# Substitutions in a minibinder against a Flavobacterium DUF1311 protein

The target was a DUF1311 domain-containing protein from an unclassified Flavobacterium.

Target sequence: MFKKSFFVWVSMFWFEVICGQTQATLDSLMVEYNECLSVRKDRVNCTKELFWAYQDLQFDFHNQAIKRLDSINQKKKNLECREWIGTKDFFVGNEIIKFQRKHPNEKISAPSKAAENDAYIAFKNICDFIMIRLKRLMVEIESSK

Starting binder, the first baseline: MTSKERQLRYLADYLRIPPDISREGFLAYARAKHALATLFNDDFDESEESWLASARALYRASR

Folding the sequences together gives this model.
């Protein structure tokens, strides 16, 4: 629990030391995402870029989480990662199908004005799904230290 | 970075996950990713044939 005035300022200097590297990386992405939303071209595109960033982080966090494991546990975790990727792809496909059922002949990445909110929600759901995996990997990384 | 380049980079990262997957397994995955990318991205217009040729080249380079 942080004091509002002085320790908030000190915390900004030592943010990476206190929050760890993985949390600092996530916070940096969220700053970029919120800036995209605020200066704003297209919130669907902002959220699509976050999705790509989260996919890249999942590979990076996975590699960090297994780095200090023995070979048997590395193999187990690598198989789990491939299985999770398949599950994520299925989740993405389901979000696309839900969108297309409601908005036939539209592409989710460039929706009409009438479909824009539904496309935004679909990408947000996908990002939230990946965040669950990222949070689990962050715990595994900390446990491996 | 283009949509194609972004998708190929993703495939390269996937391919690096041990243990080595078979060529046929990787190409099946690449085909599924093409279907998703076609629906997902408005600037992804790769034919399946061209995409699989790129995936085959990627597999050869990594093995």
């Amino acid at each position: 629990m942080f004091k509002k005035s002085f320790f908030v300022w000190v915390s900004m200097f030592w943010f990476e030391v206190i929050c760890g590297q993985t949390q600092a990386t996530l916070d940096s992405l969220m700053v970029e995402y919120n800036e995209c939303l605020s200066v704003r071209k297209d919130r669907v595109n902002c959220t699509k870029e976050l999705f790509w960033a989260y996919q890249d982080l999942q590979f990076d966090f996975h590699n960090q989480a297994i780095k200090r494991l023995d070979s048997i546990n590395q193999k187990k975790k690598n198989l789990e990662c491939r299985e999770w990727i398949g599950t994520k792809d299925f989740f993405v496909g389901n979000e696309i199908i839900k969108f297309q059922r409601k908005h036939p002949n539209e592409k989710i990445s460039a929706p009409s004005k009438a479909a824009e909110n539904d496309a935004y929600i679909a990408f947000k759901n996908i990002c939230d799904f990946i965040m669950i995996r990222l949070k689990r990997l962050m715990v595994e990384i900390e446990s491996s230290k | 970075m283009t949509s194609k380049e972004r998708q190929l980079r993703y495939l390269a990262d996937y391919l690096r996950i041990p243990p080595d997957i078979s060529r046929e397994g990787f190409l099946a995955y690449a085909r599924a990713k093409h279907a998703l990318a076609t629906l997902f991205n408005d600037d992804f217009d790769e034919s399946e044939e061209s995409w699989l040729a790129s995936a085959r080249a990627l597999y050869r380079a990594s093995r």

Every structure and outcome here was computed, not measured in an experiment.

## Step 1: Arg6→Trp, Leu36→Phe, Phe40→Gln, Asp42→Tyr

These substitutions were predicted to destabilize the complex greatly. The binder's loop residue Phe40 had rested against target Lys48 and a hydrophobic patch of Phe51, Val92, Ile96 and Phe123. In the altered binding mode, polar Gln40 reached only target Trp52, while Phe36 in helix 2 took over part of the patch. Trp6 in helix 1 lost arginine's salt bridge to target Glu49, and Tyr42 found no lasting partner.

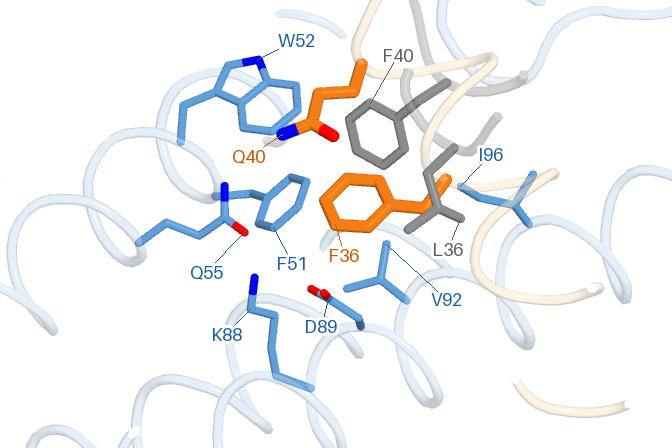
Binder Leu36→Phe and Phe40→Gln, with old side chains gray, new ones orange, and target residues including Phe51, Trp52, Val92 and Ile96 blue. Only one of the repeated predictions is pictured each time, with dashes for its possible hydrogen bonds; the description keeps to bonds found in a majority of the models.

## Step 2: Ile21→Gln, Phe40→Tyr

The predicted effect of these two loop substitutions was strongly negative. Binder Ile21 had only grazed target Arg82, making position 40 the likelier cause. The binder repositioned, and Tyr40 lay against target Phe51 and Trp52, no longer engaging Val92, Ile96 or Phe123. A hydroxyl group may be costly to bury in that patch.

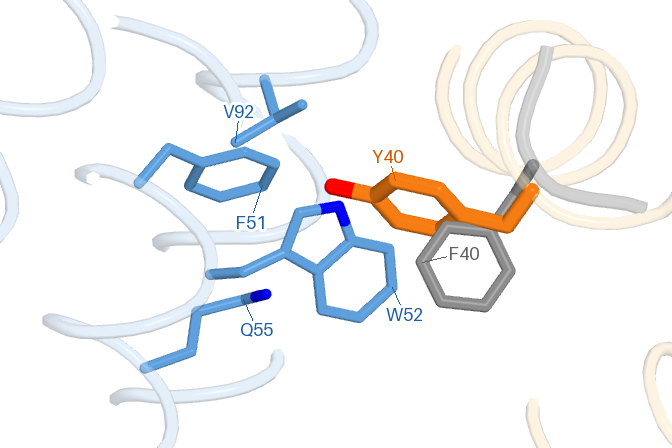
Binder Phe40→Tyr near target Phe51, Trp52 and Val92, with the old binder superimposed on the new pose.

## Step 3: Arg6→Pro, Arg9→Val, Tyr10→Arg, Phe40→Pro

A large destabilization was predicted. In the baseline, binder Arg6 and Arg9 formed salt bridges from helix 1 to target Glu49 and Asp56, and Tyr10 lay against target Trp52, Gln55 and Phe59. The variant could not be placed reliably, so its contacts were unknown. Losing those side chains and Phe40, or introducing a helix-disrupting proline, could each have contributed.

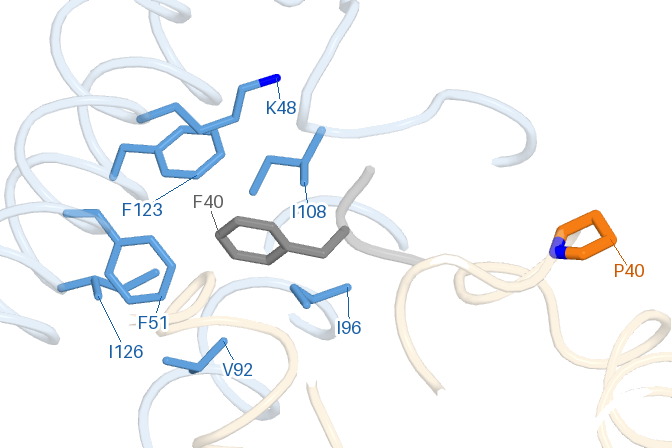
Binder Phe40→Pro, overlaid on the baseline pose, among target Phe51, Val92, Ile96 and Phe123.

## Step 4: Tyr10→Lys, Ile17→Val, Tyr29→Arg, Asn41→Gln

This combination had a strongly negative predicted effect and yielded no dependable binding mode. Binder Tyr10 had hydrogen-bonded to target Lys88, and Tyr29 in helix 2 to target Asp89. Exchanging both rings for flexible, positive side chains plausibly mattered more than the conservative loop substitutions at 17 and 41.

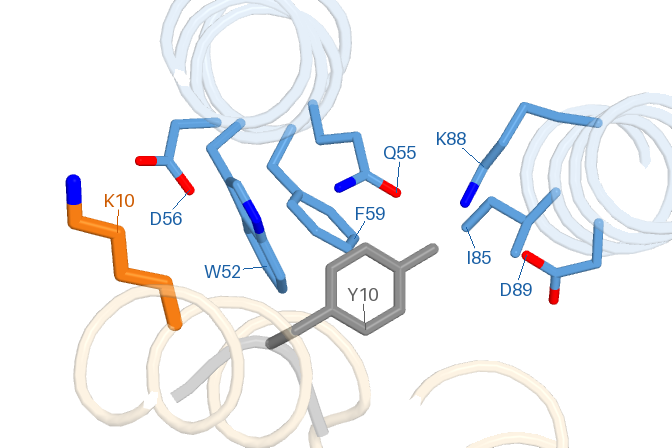
Binder Tyr10→Lys, overlaid on the baseline pose, near target Trp52, Gln55, Phe59 and Lys88.

## Step 5: Asp13→Arg, Phe40→Leu

This pair was predicted to stabilize the complex. In helix 1, binder Asp13 had held a negative charge close to target Asp56. Arg13 replaced that likely repulsion with salt bridges to target Asp56 and Asp60, added a hydrogen bond to the Asp56 backbone, and kept the contact with Phe59.

Binder Leu40, smaller than phenylalanine but still nonpolar, retained target Val92, Ile96 and Phe123, and its backbone hydrogen bond moved from target Ser109 to Lys48. The charge reversal offered the clearer explanation, although neither substitution was tested alone. Both entered the baseline.

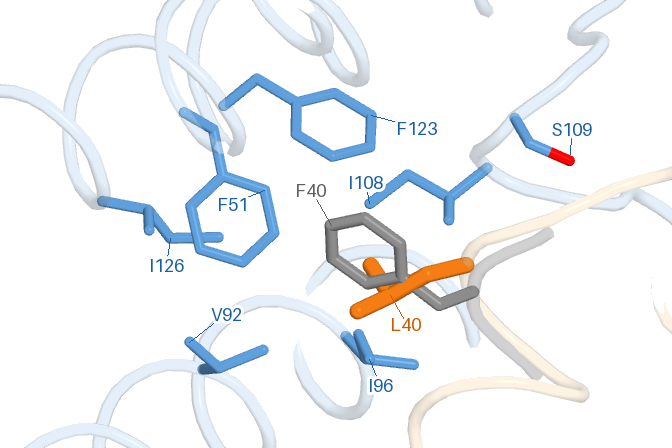
Binder Phe40→Leu among target Phe51, Val92, Ile96 and Phe123.

## Step 6: Gln7→Glu, Ile17→Val, Lys33→Arg, Leu39→Ala

The predicted effect was positive. In helix 2, binder Arg33 formed a salt bridge with target Asp89, which Lys33 no longer made in the baseline, though it remained near positively charged target Lys88. Arginine's broad guanidinium group pairs well with a carboxylate and may have helped.

The shorter Val17 kept target Phe59, Asn78 and a backbone hydrogen bond to Arg82, and Ala39 still touched target Ile96. Glu7 left target Trp52, and the binder also lost polar links to Glu49 and Lys48, so the contacts explained the gain only partly. All four substitutions were carried forward.

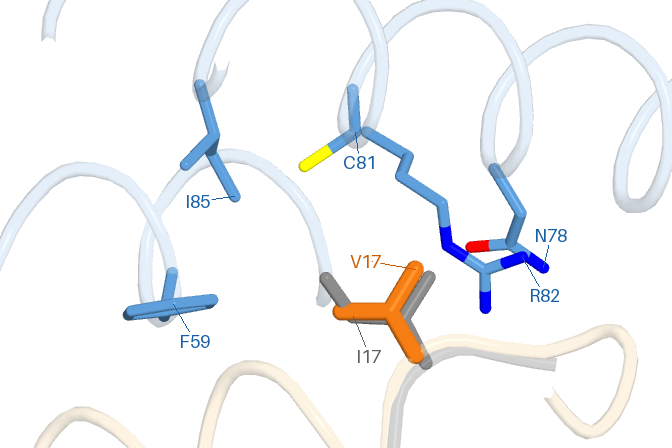
Binder Ile17→Val beside target Phe59, Asn78 and Arg82.

## Step 7: Pro19→Arg, Leu36→Met, Leu40→Met, Asn41→Arg

Together, these were predicted to destabilize the complex. The binder's loop residue Pro19 had touched target Leu79 and hydrogen-bonded through its backbone to Arg82. Arg19 did neither, and Val17 also lost its bond to target Arg82. Both methionines and Arg41 gained contacts, but apparently too little to offset a loosened loop. The baseline stood.

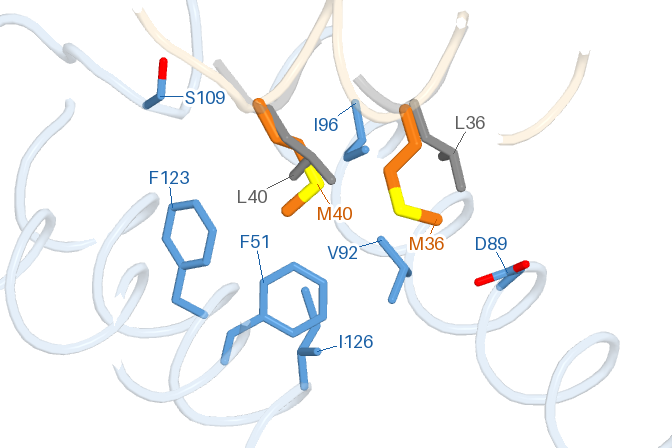
Binder Leu40→Met and Leu36→Met near target Phe51, Asp89, Val92 and Ile96.

## Step 8: Tyr29→Phe, Asp42→His

Predicted stability was essentially unchanged, and the pair was not kept. Binder Phe29 stayed against target Ile85 but lacked the hydroxyl to bond with Asp89. In the loop, His42 gained a backbone hydrogen bond to target Ser109 and contact with Ala110. Either these changes were minor or they offset each other.

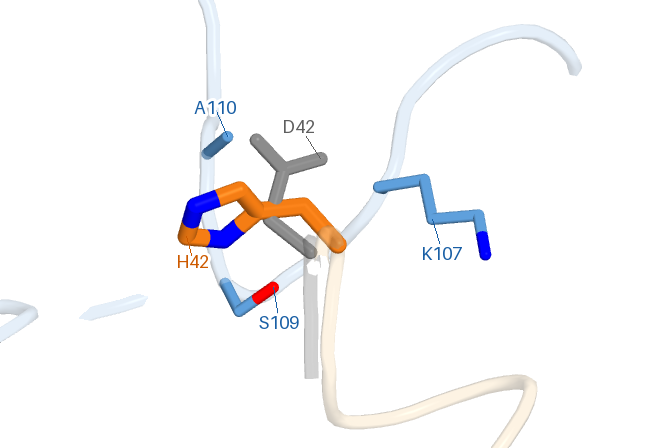
Binder Asp42→His beside target Lys107, Ser109 and Ala110.

## Step 9: Arg6→Ile, Tyr10→Val

These helix 1 substitutions had a roughly neutral predicted effect, leaving the baseline in place. Binder Ile6 touched target Trp52 as arginine had. Val10 merely brushed target Gln55, giving up Phe59 and the hydrogen bond to Lys88. Tyrosine thus seemed dispensable here, although new hydrogen bonds from binder Leu40 and Asn41 may have compensated.

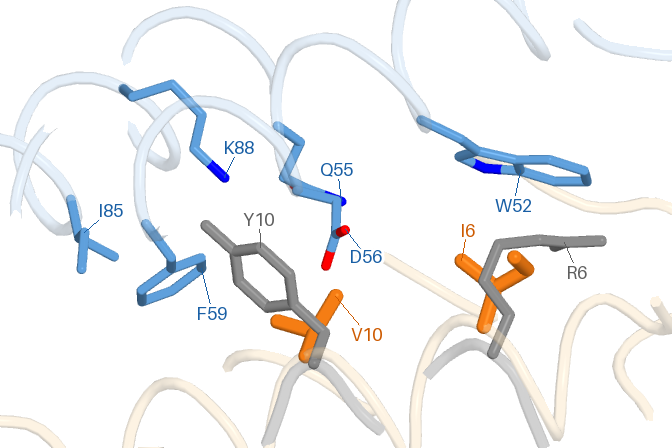
Binder Tyr10→Val and Arg6→Ile near target Trp52, Gln55, Phe59 and Lys88.

## Step 10: Tyr10→Ile, Ala39→Arg

The complex was predicted to be greatly destabilized, and no reliable arrangement emerged. Binder Ala39 had faced target Ile96, a poor partner for a long, charged side chain. Since the similar valine had been tolerated at position 10, Arg39 was the stronger suspect, but Ile10 could not be excluded.

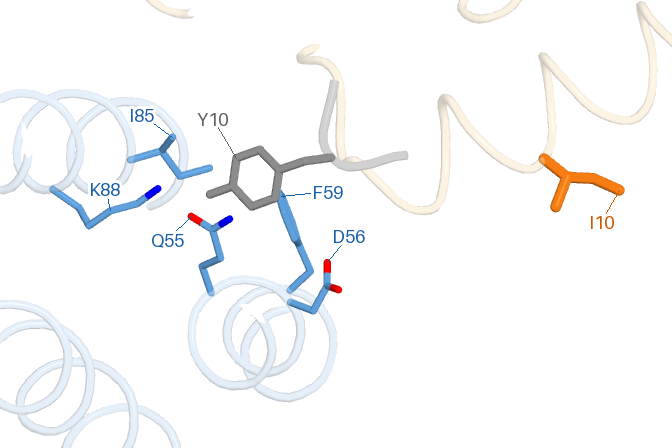
Binder Tyr10→Ile, overlaid on the baseline pose, near target Gln55, Phe59 and Lys88.

## Step 11: Arg13→Phe, Leu36→Tyr

The predicted effect was large and negative. Binder Phe13 gave up the salt bridges to target Asp56 and Asp60 and lay instead among Phe59, Asn78, Cys81, Arg82 and Ile85. Binder Tyr10, Tyr14 and Val17 each lost packing, suggesting that the ring displaced its neighbors. Tyr36 added a hydrogen bond to target Lys88, and binder Arg6 and Arg9 took over the two aspartates, without rescuing the design.

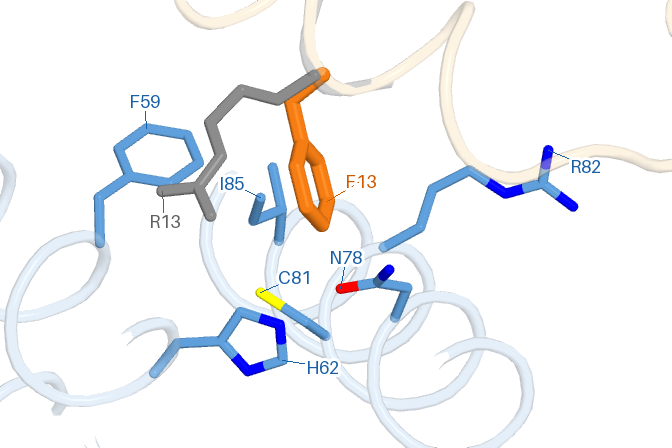
Binder Arg13→Phe near target Phe59, Asn78, Arg82 and Ile85, with the old binder superimposed on the new pose.

## Step 12: Arg6→His, Tyr10→Arg, Pro18→Asn, Asp42→Phe

This set was predicted to destabilize the complex. Binder His6 lost target Trp52, while Arg10 traded tyrosine's contacts for that tryptophan and a salt bridge to target Asp56. Phe42 remained peripheral. Asn18 hydrogen-bonded to target Arg82, but binder Val17 and Pro19 both lost their backbone bonds to it. The rigid Pro18 may have helped orient that loop.

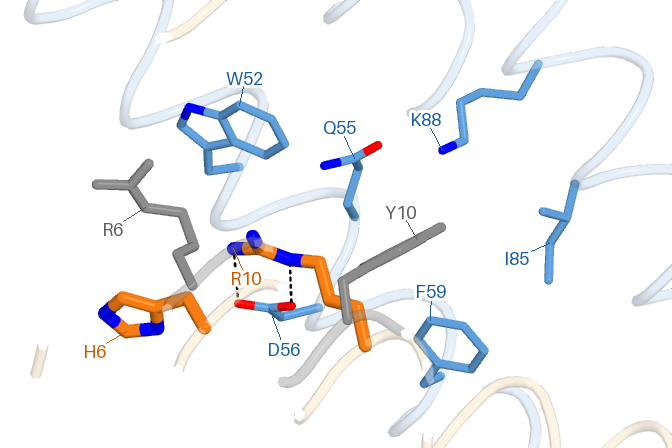
Binder Tyr10→Arg and Arg6→His near target Trp52, Gln55 and Asp56.

## Step 13: Pro18→Tyr, Pro19→Glu

Little change in stability was predicted, and neither substitution was retained. Binder Tyr18 leaned on target Arg82 rather than Asn78, and Glu19 lost proline's contacts with target Leu79 and Arg82. Helix 1 meanwhile gained contacts with target Glu49 and Trp52. Neither proline was therefore essential, and proline loss alone was an incomplete explanation for steps 7 and 12.

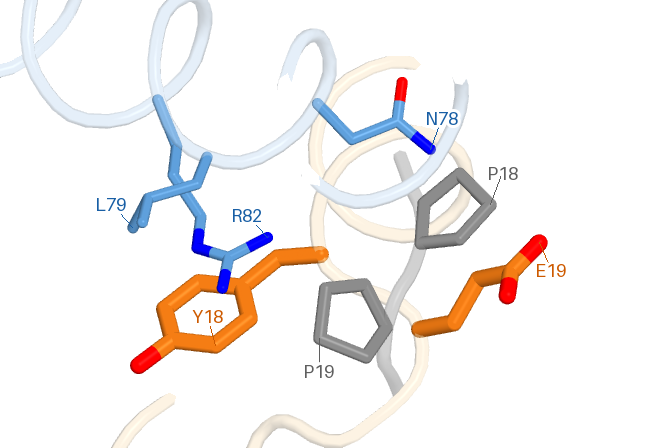
Binder Pro18→Tyr and Pro19→Glu beside target Asn78, Leu79 and Arg82.

## Step 14: Arg6→Gln, Tyr14→Glu, Tyr29→Glu, Asp42→Gly

Here the predicted effect was severely negative, and the binder's placement became uncertain. Its Tyr14 and Tyr29 had converged on target Ile85 from helices 1 and 2, also engaging Arg82 and Asp89, respectively. Glutamates would cover isoleucine poorly, and Glu29 might repel target Asp89, but no variant contacts were available to confirm this.

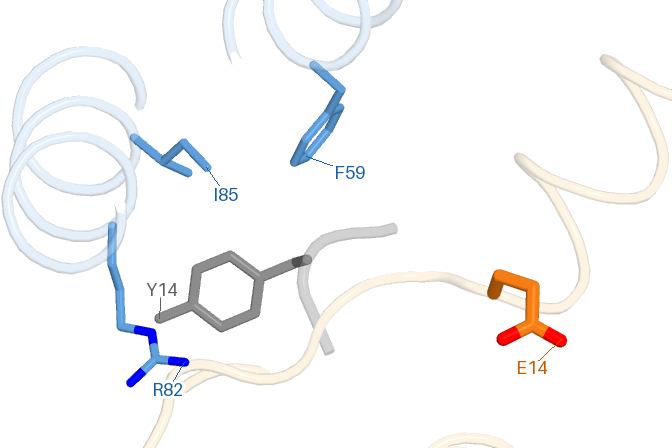
Binder Tyr14→Glu, overlaid on the baseline pose, beside target Phe59, Arg82 and Ile85.

## Step 15: Tyr10→Ala, Asn41→Phe

The pair was predicted to leave stability about the same and was not adopted. Binder Ala10 only skimmed target Gln55 and Phe59. In the loop, Phe41 turned a marginal position into one that packed against target Lys48, Phe51, Trp52 and Phe123. That added burial may have balanced the lost tyrosine.

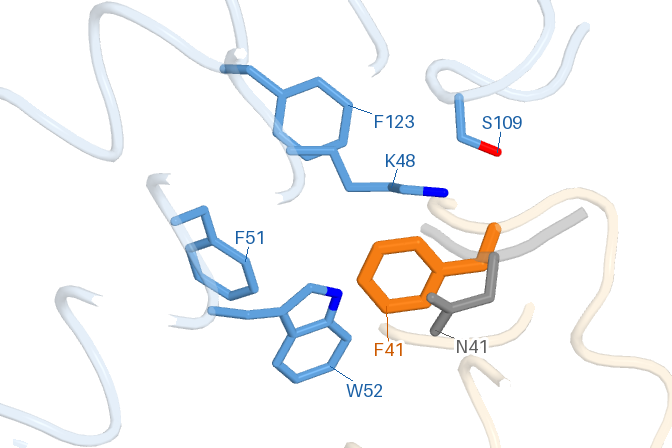
Binder Asn41→Phe among target Lys48, Phe51, Trp52 and Phe123.

## Step 16: Arg6→Glu, Tyr10→Leu

These substitutions were predicted to destabilize the complex sharply. Binder Arg6 had touched target Trp52, and Tyr10 target Gln55, Phe59 and Lys88; neither replacement held a consistent contact. Because valine and alanine had been tolerated at position 10, repulsion between Glu6 and target Glu49 or Asp56 was a plausible, unproven cause.

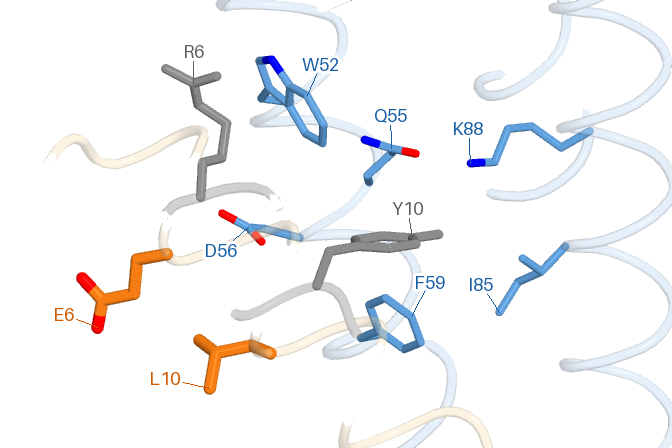
Binder Tyr10→Leu and Arg6→Glu near target Trp52, Gln55, Asp56 and Phe59.

## The final design

The best design overall was the baseline from step 6, carrying Gln7→Glu, Asp13→Arg, Ile17→Val, Lys33→Arg, Leu39→Ala and Phe40→Leu. It was predicted to form a more stable complex than the starting binder, with a confidently modelled interface.

Final sequence: MTSKERELRYLARYLRVPPDISREGFLAYARARHALATALNDDFDESEESWLASARALYRASR

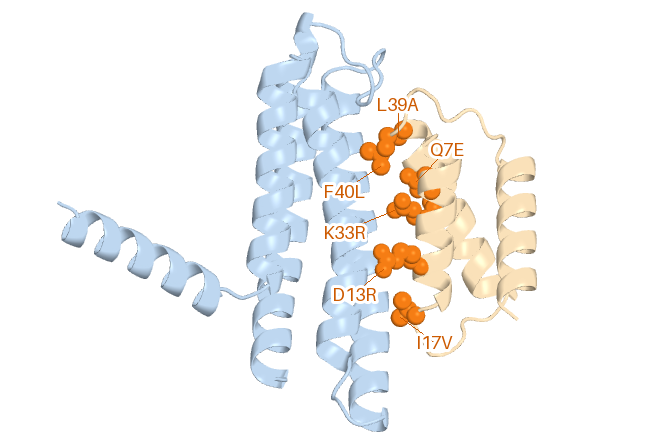
The whole final complex, with the target pale blue, the binder pale orange and side chains that differ from the start as orange spheres.

## What this target wants from a binder

Substitutions always came in groups, so preferences at single positions remained inferences. The predictions favored arginine at binder position 13, facing target Asp56 and Asp60, and at 33, facing Asp89. They also favored a nonpolar side chain at 40, leucine in the best design, against target Phe51, Val92, Ile96 and Phe123, with a small alanine sufficient at 39. Between these sites, they favored aromatic rings at binder positions 14 and 29 over target Ile85, and a loop presenting the backbone of Val17 to target Arg82.

Binder positions 10, 18, 19, 41 and 42 tolerated some variation, though extra contacts did not guarantee a predicted gain. The predictions disfavored designs with acidic residues at 6, 14 or 29, phenylalanine at 13, aromatic rings at 36 or arginine at 39, as well as those with glutamine, tyrosine or proline at 40.